Researcher: The target is a DUF1707 domain-containing protein from Actinopolymorpha rutila: MTEAMTGAEMFLVRIGDAERGTCLDALTEHHRYGRLSAEECDRRQQAALEALTAADLGRLVADLPSLPTGVDRRVRRLAAR

The starting antibody Fv, numbered sequentially along each chain, is: VH: DVQLQESGPGLVKPSQSLSLTCSVTGYSITSVDEWNWIRQFPGNKLEWMGYIDDDGDTNYNPSLKNRVSITRDTSKNQFFLKLNSVTAEDTARYYCTREDMPIQYWGQGTLVTVSA VL: DIVMTQSQKFMSTSVGDRVSITCKASQNVLSQLAWYQQKPGQSPKLLIYSTSSRHTGVPDRFTGSGSGTDFTLTINNMKSEDLADYFCQQIHSDPYTFGAGTKLELK

In silico complex, binder last:
């Protein structure tokens, strides 16, 4: 387990359809708040569907200001793990 | 094996404050999670009251009109509920919970009756 | 506040039945919907999160479906141990809110 466990847990931190769906929801909210055009939202949502790790999802909102919504908090907390 | 246990007085007089403790074992309250208080009224209605998170920041249900405060003592791995100016409408079973996307861990709940 | 409506307070059912419990949100909650089971004298237990994802250890006879404002919990092959109260909860927007619950009863 060990340091390799920490690194392996980062690489082995698996996400499923629920986590990807939460990120899709967060991106929808960022679009609703005017932070993303419809086109950019679609592109980021496609990237969320292809995501393999929590870090992949976190990068999709990392350049955006936080929102006062549960979905945004959950994506950022997932990525922080 | 995460466990949460509520404790505190079961009877509170109107206009006084309700104070409860949640004792957490098997997991640190400073981990990346939300630590909630949720109450269940007679008739089974559930109400989210608020949380304290791993950084110590709080978020409260506005319906409680600033009567609520949630605090913690990380050295004892406990967090606390205080509800001021209680009335009979605050009679409920009070649960402490850990939200690990979503709420997966509930205490047993403690009944608090507000009666003269 | 987002109001979560479970239109049936009680549902009569029999062992072996397929049971569907509905939940309607007053506003779009996207996929941020959870279902809880509560038996008498117990705390609620998570069944389904993110509309359709089963929590660890939940039998596959429990399925969740829906999106946006209309959500359904379905129990296939209902068992006597499934007699309980069922609550939906939205976690899209503060304050997080619950439905009033649906109690499953034997016919």
């Amino acid at each position: 387990m060990t340091e390799a466990m920490t690194g392996a847990e980062m690489f082995l931190v698996r996400i499923g359809d629920a986590e990807r769906g939460t990120c899709l929801d967060a991106l929808t909210e960022h679009h609703r708040y005017g932070r993303l055009s419809a086109e950019e939202c679609d592109r980021r949502q496609q990237a969320a569907l292809e995501a393999l790790t929590a870090a992949d999802l976190g990068r999709l909102v990392a350049d955006l200001p936080s929102l006062p919504t549960g979905v945004d908090r959950r994506v950022r907390r997932l990525a922080a793990r | 094996d995460v466990q949460l246990q509520e404790s505190g007085p079961g009877l509170v007089k109107p206009s006084q404050s309700l104070s409860l403790t949640c004792s957490v074992t098997g997991y640190s309250i400073t981990s990346v999670d939300e630590w909630n208080w949720i109450r269940q009224f007679p008739g089974n209605k559930l109400e989210w009251m608020g949380y304290i998170d791993d950084d110590g920041d709080t978020n409260y249900n506005p319906s409680l009109k600033n009567r609520v405060s949630i605090t913690r003592d990380t050295s004892k791995n406990q967090f606390f509920l205080k509800l001021n100016s209680v009335t009979a409408e605050d009679t409920a079973r009070y649960y402490c919970t850990r939200e690990d996307m979503p709420i997966q861990y509930w205490g047993q709940g403690t009944l608090v009756t507000v009666s003269a | 506040d987002i109001v979560m409506t479970q239109s049936q307070k009680f549902m009569s059912t029999s062992v072996g039945d397929r049971v569907s419990i509905t939940c309607k949100a007053s506003q779009n909650v996207l996929s941020q919907l959870a279902w809880y089971q509560q038996k008498p004298g117990q705390s609620p237990k998570l069944l389904i999160y993110s509309t359709s994802s089963r929590h660890t250890g939940v039998p596959d006879r429990f399925t969740g479906s829906g999106s946006g404002t209309d959500f359904t919990l379905t129990i296939n092959n209902m068992k006597s141990e499934d007699l309980a109260d069922y609550f939906c909860q939205q976690i899209h927007s503060d304050p997080y809110t619950f439905g009033a619950g649906t109690k499953l009863e034997l016919k």

Where do they meet?

Modeller: On a mostly helical surface. The target's R73, R74, R77 and R81 face acidic binder residues, chiefly in VH, while its stretch from A18 to E29 meets VL. All structures and outcomes here are computed, not measured.

Researcher: How does the first candidate, VL H to S at position 92 with D to N at 94, alter binding?

Modeller: It is predicted to erode binding sharply. In CDR-L3, H92 makes a backbone hydrogen bond with target G70, and D94 a salt bridge with R73. Asparagine lacks that charge, but the candidate has no reliable placement, and neither change can be singled out.

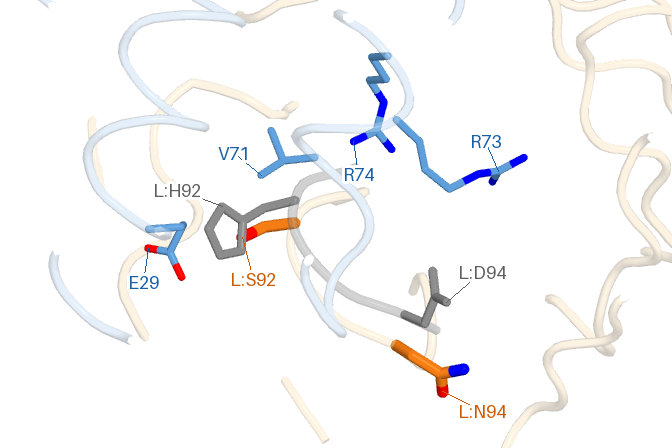
VL H92S and D94N near target E29, V71, R73 and R74, with old side chains gray, new ones orange and target residues blue. Each close-up shows one of several predicted models, with close polar atoms joined by dashes; some don't hold up in repeat predictions, and the text doesn't count them.

Researcher: Does VL L to F at position 30 give better affinity than the incumbent, our best design so far?

Modeller: No, poorer predicted affinity. This CDR-L1 leucine rests against target D25, T28 and E29. A rigid ring may fit badly there, though the candidate's position is uncertain.

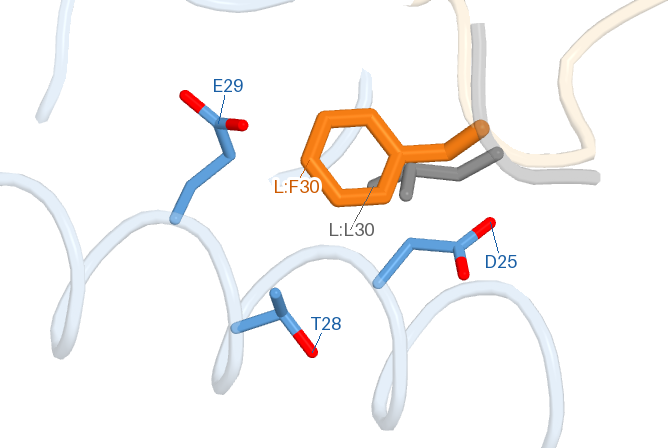
VL L30F beside target D25, T28 and E29.

Researcher: What is the expected outcome of VH M to F at position 101 with VL H to L at 92?

Modeller: Probably much improved binding, making this the incumbent. In CDR-H3, the ring lies against target T22 and R74, where methionine meets R74 and L78. Leucine keeps the G70 backbone bond, adds one to V71, and nestles against E29 and V71. Closer nonpolar packing plausibly outweighs VH V32's lost hydrogen bond to target R81, though the changes share the credit.

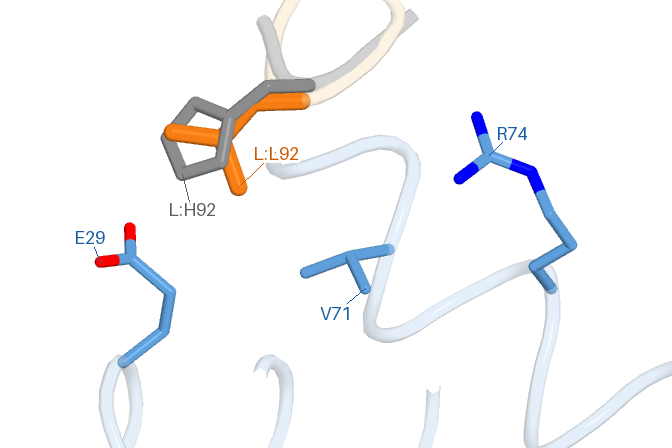
VL H92L with target E29, V71 and R74.

Researcher: What do VL S to H at position 93 and Y to D at 96 do?

Modeller: They leave predicted binding about as is. Either residue at 93 only grazes the target. Aspartate 96 trades tyrosine's contact with target G70 and hydrogen bond to R73 for a salt bridge to R74, while VL Q32 loses its R74 bond. These may cancel out.

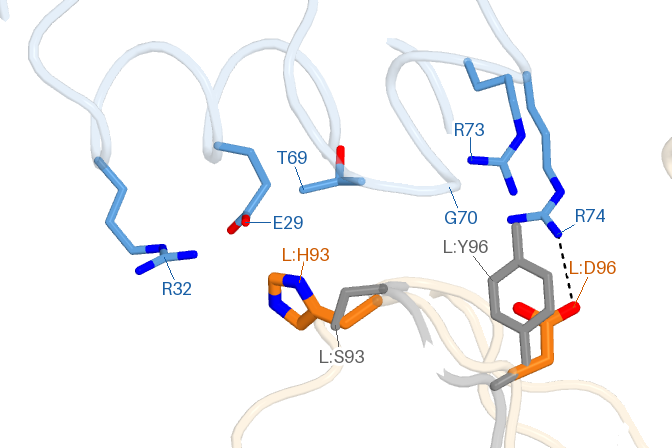
VL S93H and Y96D near target T69, G70, R73 and R74.

Researcher: Do VL S to Y at position 31 and Q to R at 32 beat the incumbent?

Modeller: No, far poorer predicted affinity. Both original residues hydrogen-bond to target D25, and Q32 also to R74. Arginine could repel R74, or tyrosine crowd D25, but no dependable structure emerges to tell.

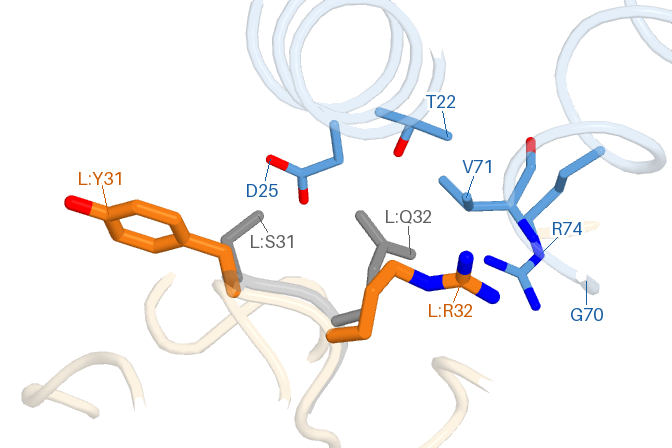
VL S31Y and Q32R laid onto the earlier design's pose, near target D25, V71 and R74.

Researcher: What is expected of VL S to Q at position 31?

Modeller: Probably diminished binding. The backbone bond to target D25 survives, but the side-chain bond goes, perhaps because glutamine overreaches.

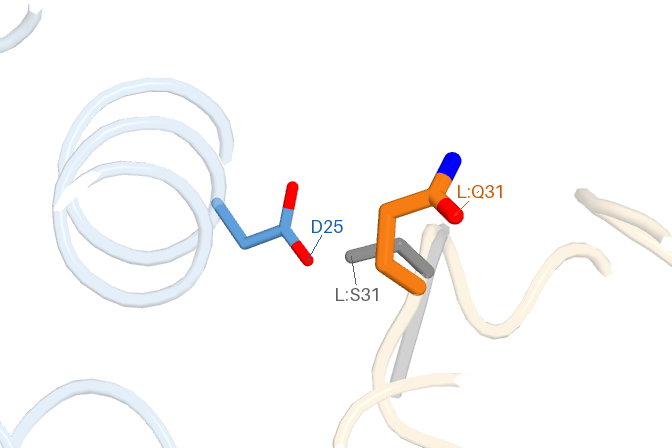
VL S31Q beside target D25.

Researcher: How do VH E to S at position 34 and VL Q to V at 32 affect binding?

Modeller: They erode it greatly in the prediction. In CDR-H1, E34 forms salt bridges with target R73 and R77. Serine lacks its charge, and valine cannot make Q32's hydrogen bonds. Either loss could be responsible, and the resulting arrangement is uncertain.

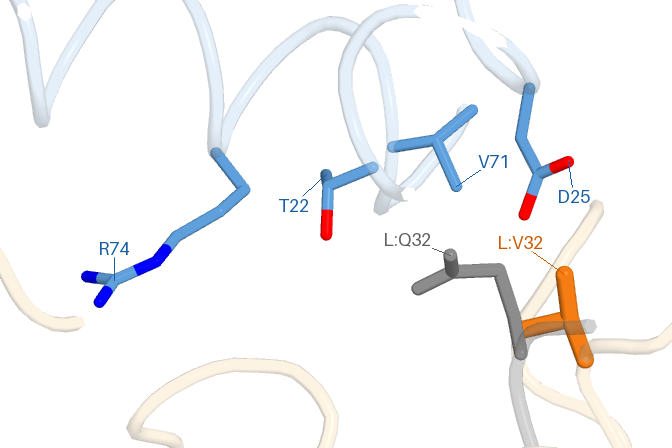
VL Q32V near target T22, D25, V71 and R74.

Researcher: Does VL S to V at position 50 improve affinity?

Modeller: Yes, better predicted affinity, so it becomes the incumbent. This CDR-L2 serine only skims target A18 and T22. Valine settles against A18, probably burying the alanine's methyl group better.

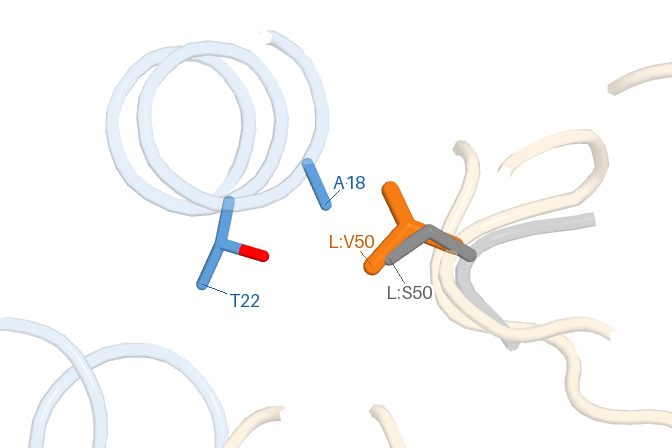
VL S50V with target A18 and T22.

Researcher: What should we expect from VH D to V at position 33 with Y to N at 51?

Modeller: Probably unchanged binding. D33's salt bridge to target R81 disappears, as do Y51's hydrogen bond and packing with R73. VL Y96 gains a bond to the target's G70 backbone, which may compensate.

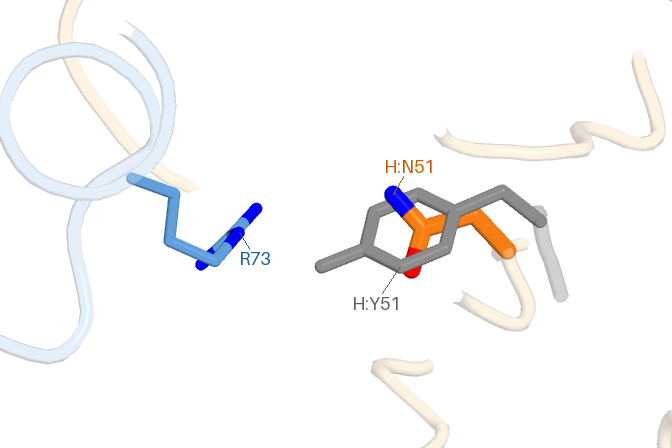
VH Y51N beside target R73.

Researcher: What does VL L back to H at position 92 do?

Modeller: It weakens predicted binding. Histidine retains the backbone bond to target G70 but loses the one to V71, along with the packing against E29 and V71. Several other binder contacts loosen too. This suggests leucine contributes in its own right.

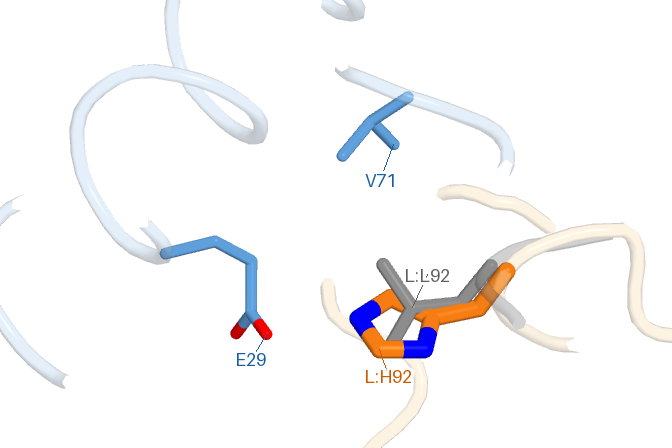
VL L92H near target E29 and V71.

Researcher: Is affinity better with VH D to E at position 100?

Modeller: No, about equal in the prediction. The longer acid loses the salt bridge and scarcely reaches target R81, suggesting that this pairing adds little.

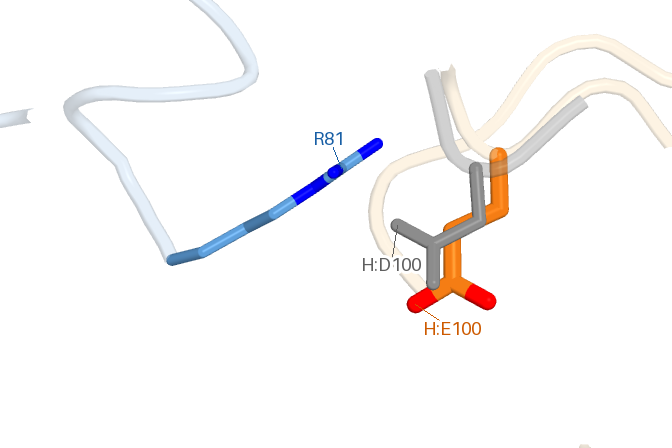
VH D100E beside target R81.

Researcher: What is the likely outcome of VH P to S at position 102?

Modeller: Probably improved binding, and we carry it forward. Proline leans on target E19, whereas serine hydrogen-bonds to R74, and neighbouring VH F101 gains contact with target A18. The new bond, a freer CDR-H3 backbone, or both may help.

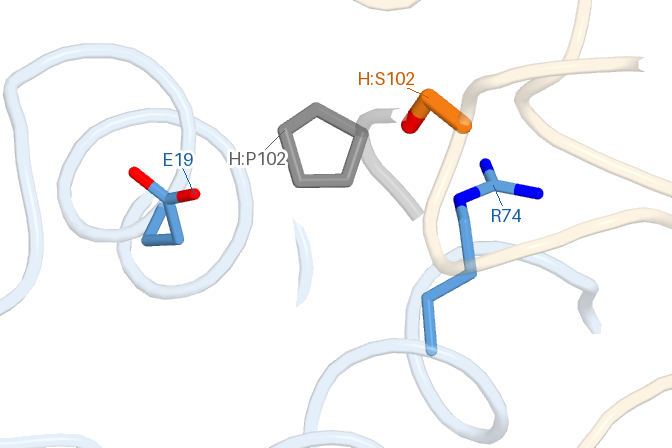
VH P102S with target E19 and R74.

Researcher: How does VL V to I at position 29 affect binding?

Modeller: Predicted binding stays about the same. Neither residue makes lasting contact with the target.

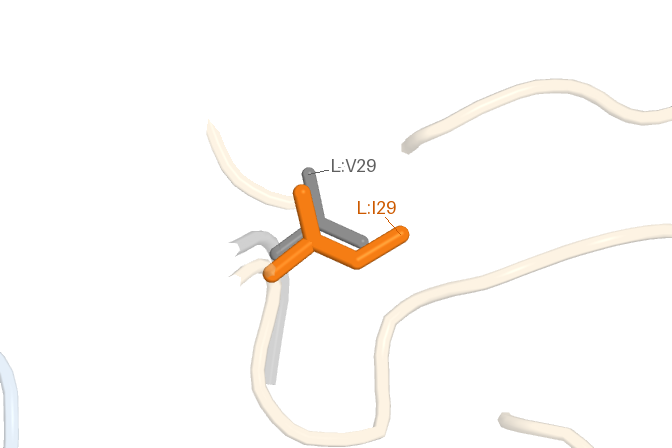
VL V29I, with no target residue close enough to draw.

Researcher: Does VL S to H at position 31 raise affinity over the incumbent's?

Modeller: No, predicted affinity is about equal. Histidine preserves backbone and side-chain bonding to target D25, which may be why it is tolerated where glutamine is not. It also presses against D25, while VH F101 loses contact with target L78.

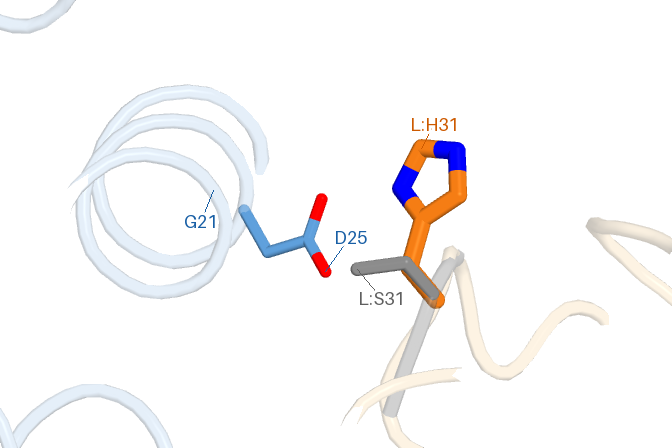
VL S31H near target G21 and D25.

Researcher: What is expected from VH N to S at position 59 with F to R at 101?

Modeller: Probably diminished binding. N59 only brushes target R73, and serine makes no steady contact. Arginine keeps L78 but gives up the ring's contacts with A18, E19, T22 and R74, and brings positive charge near R81. That looks the likelier cause, though it is not isolated.

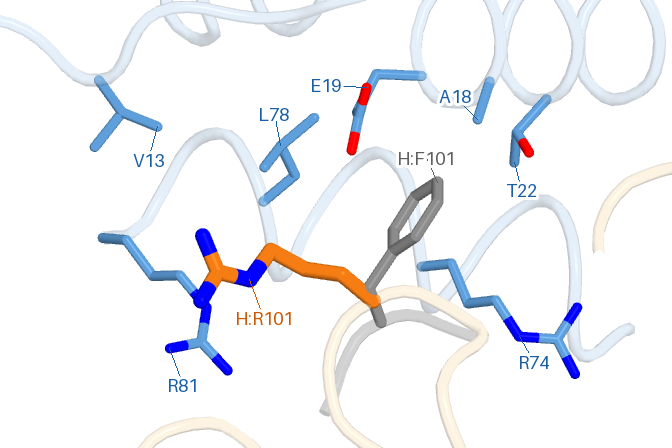
VH F101R among target A18, E19, T22, R74, L78 and R81.

Researcher: What do VH Y to D at position 51 and VL L to H at 92 do together?

Modeller: They erode predicted binding. Despite its charge, aspartate hardly engages target R73, losing tyrosine's bond and packing. Histidine keeps the backbone bonds this time but no longer sits against V71. Since that change is unfavorable alone, aspartate's share is unclear.

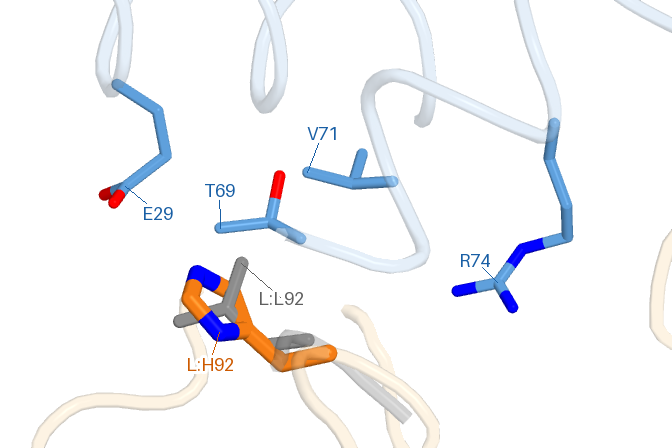
VL L92H near target E29, T69, V71 and R74.

Researcher: Does VL Y to S at position 96 give better affinity?

Modeller: No, about equal predicted affinity. Tyrosine's contact with target G70 and hydrogen bonds to R73 and R74 all vanish, so the contacts do not explain this result.

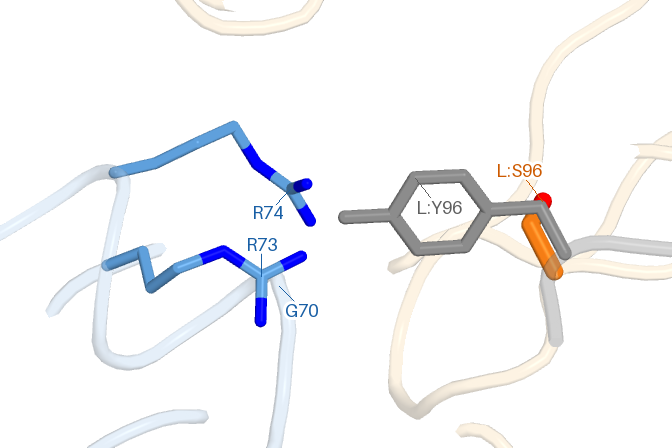
VL Y96S near target G70, R73 and R74.

Researcher: Which design is best overall?

Modeller: The one with VH F101 and S102 and VL V50 and L92. It has a confidently modelled interface and is predicted to bind far better than the start: VH: DVQLQESGPGLVKPSQSLSLTCSVTGYSITSVDEWNWIRQFPGNKLEWMGYIDDDGDTNYNPSLKNRVSITRDTSKNQFFLKLNSVTAEDTARYYCTREDFSIQYWGQGTLVTVSA VL: DIVMTQSQKFMSTSVGDRVSITCKASQNVLSQLAWYQQKPGQSPKLLIYVTSSRHTGVPDRFTGSGSGTDFTLTINNMKSEDLADYFCQQILSDPYTFGAGTKLELK

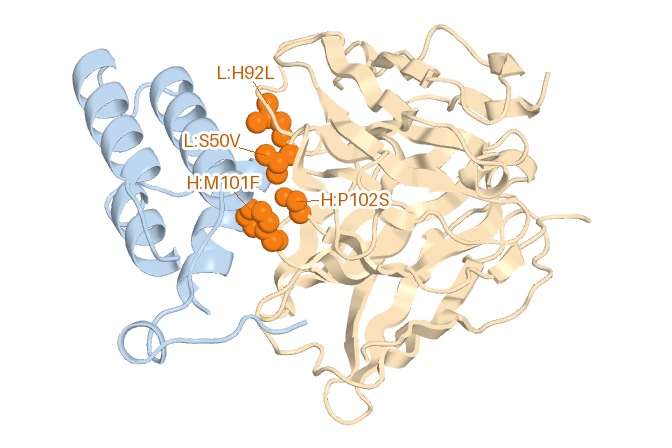
The final complex, with the target pale blue, the binder pale orange and side chains that differ from the start as orange spheres.

Researcher: What does this target want from a binder?

Modeller: The predictions favor nonpolar packing around a polar, charged network. That means leucine at VL 92 against target E29 and V71, leucine at VL 30 against D25, T28 and E29, and valine at VL 50 against A18. Phenylalanine at VH 101 also appears to suit the surface between A18 and L78, though it is never changed alone.

For hydrogen bonds, they favor serine at VH 102 toward target R74, and serine or histidine at VL 31 toward D25. VH E34 and VL D94, which pair with target arginines, and VL Q32 seem worth keeping, on evidence from paired changes only. VH 33, 51 and 100 and VL 29, 93 and 96 look more tolerant.

They disfavor phenylalanine at VL 30, glutamine at VL 31, histidine at VL 92 and, less certainly, arginine at VL 32 or VH 101, close to the target's own arginines.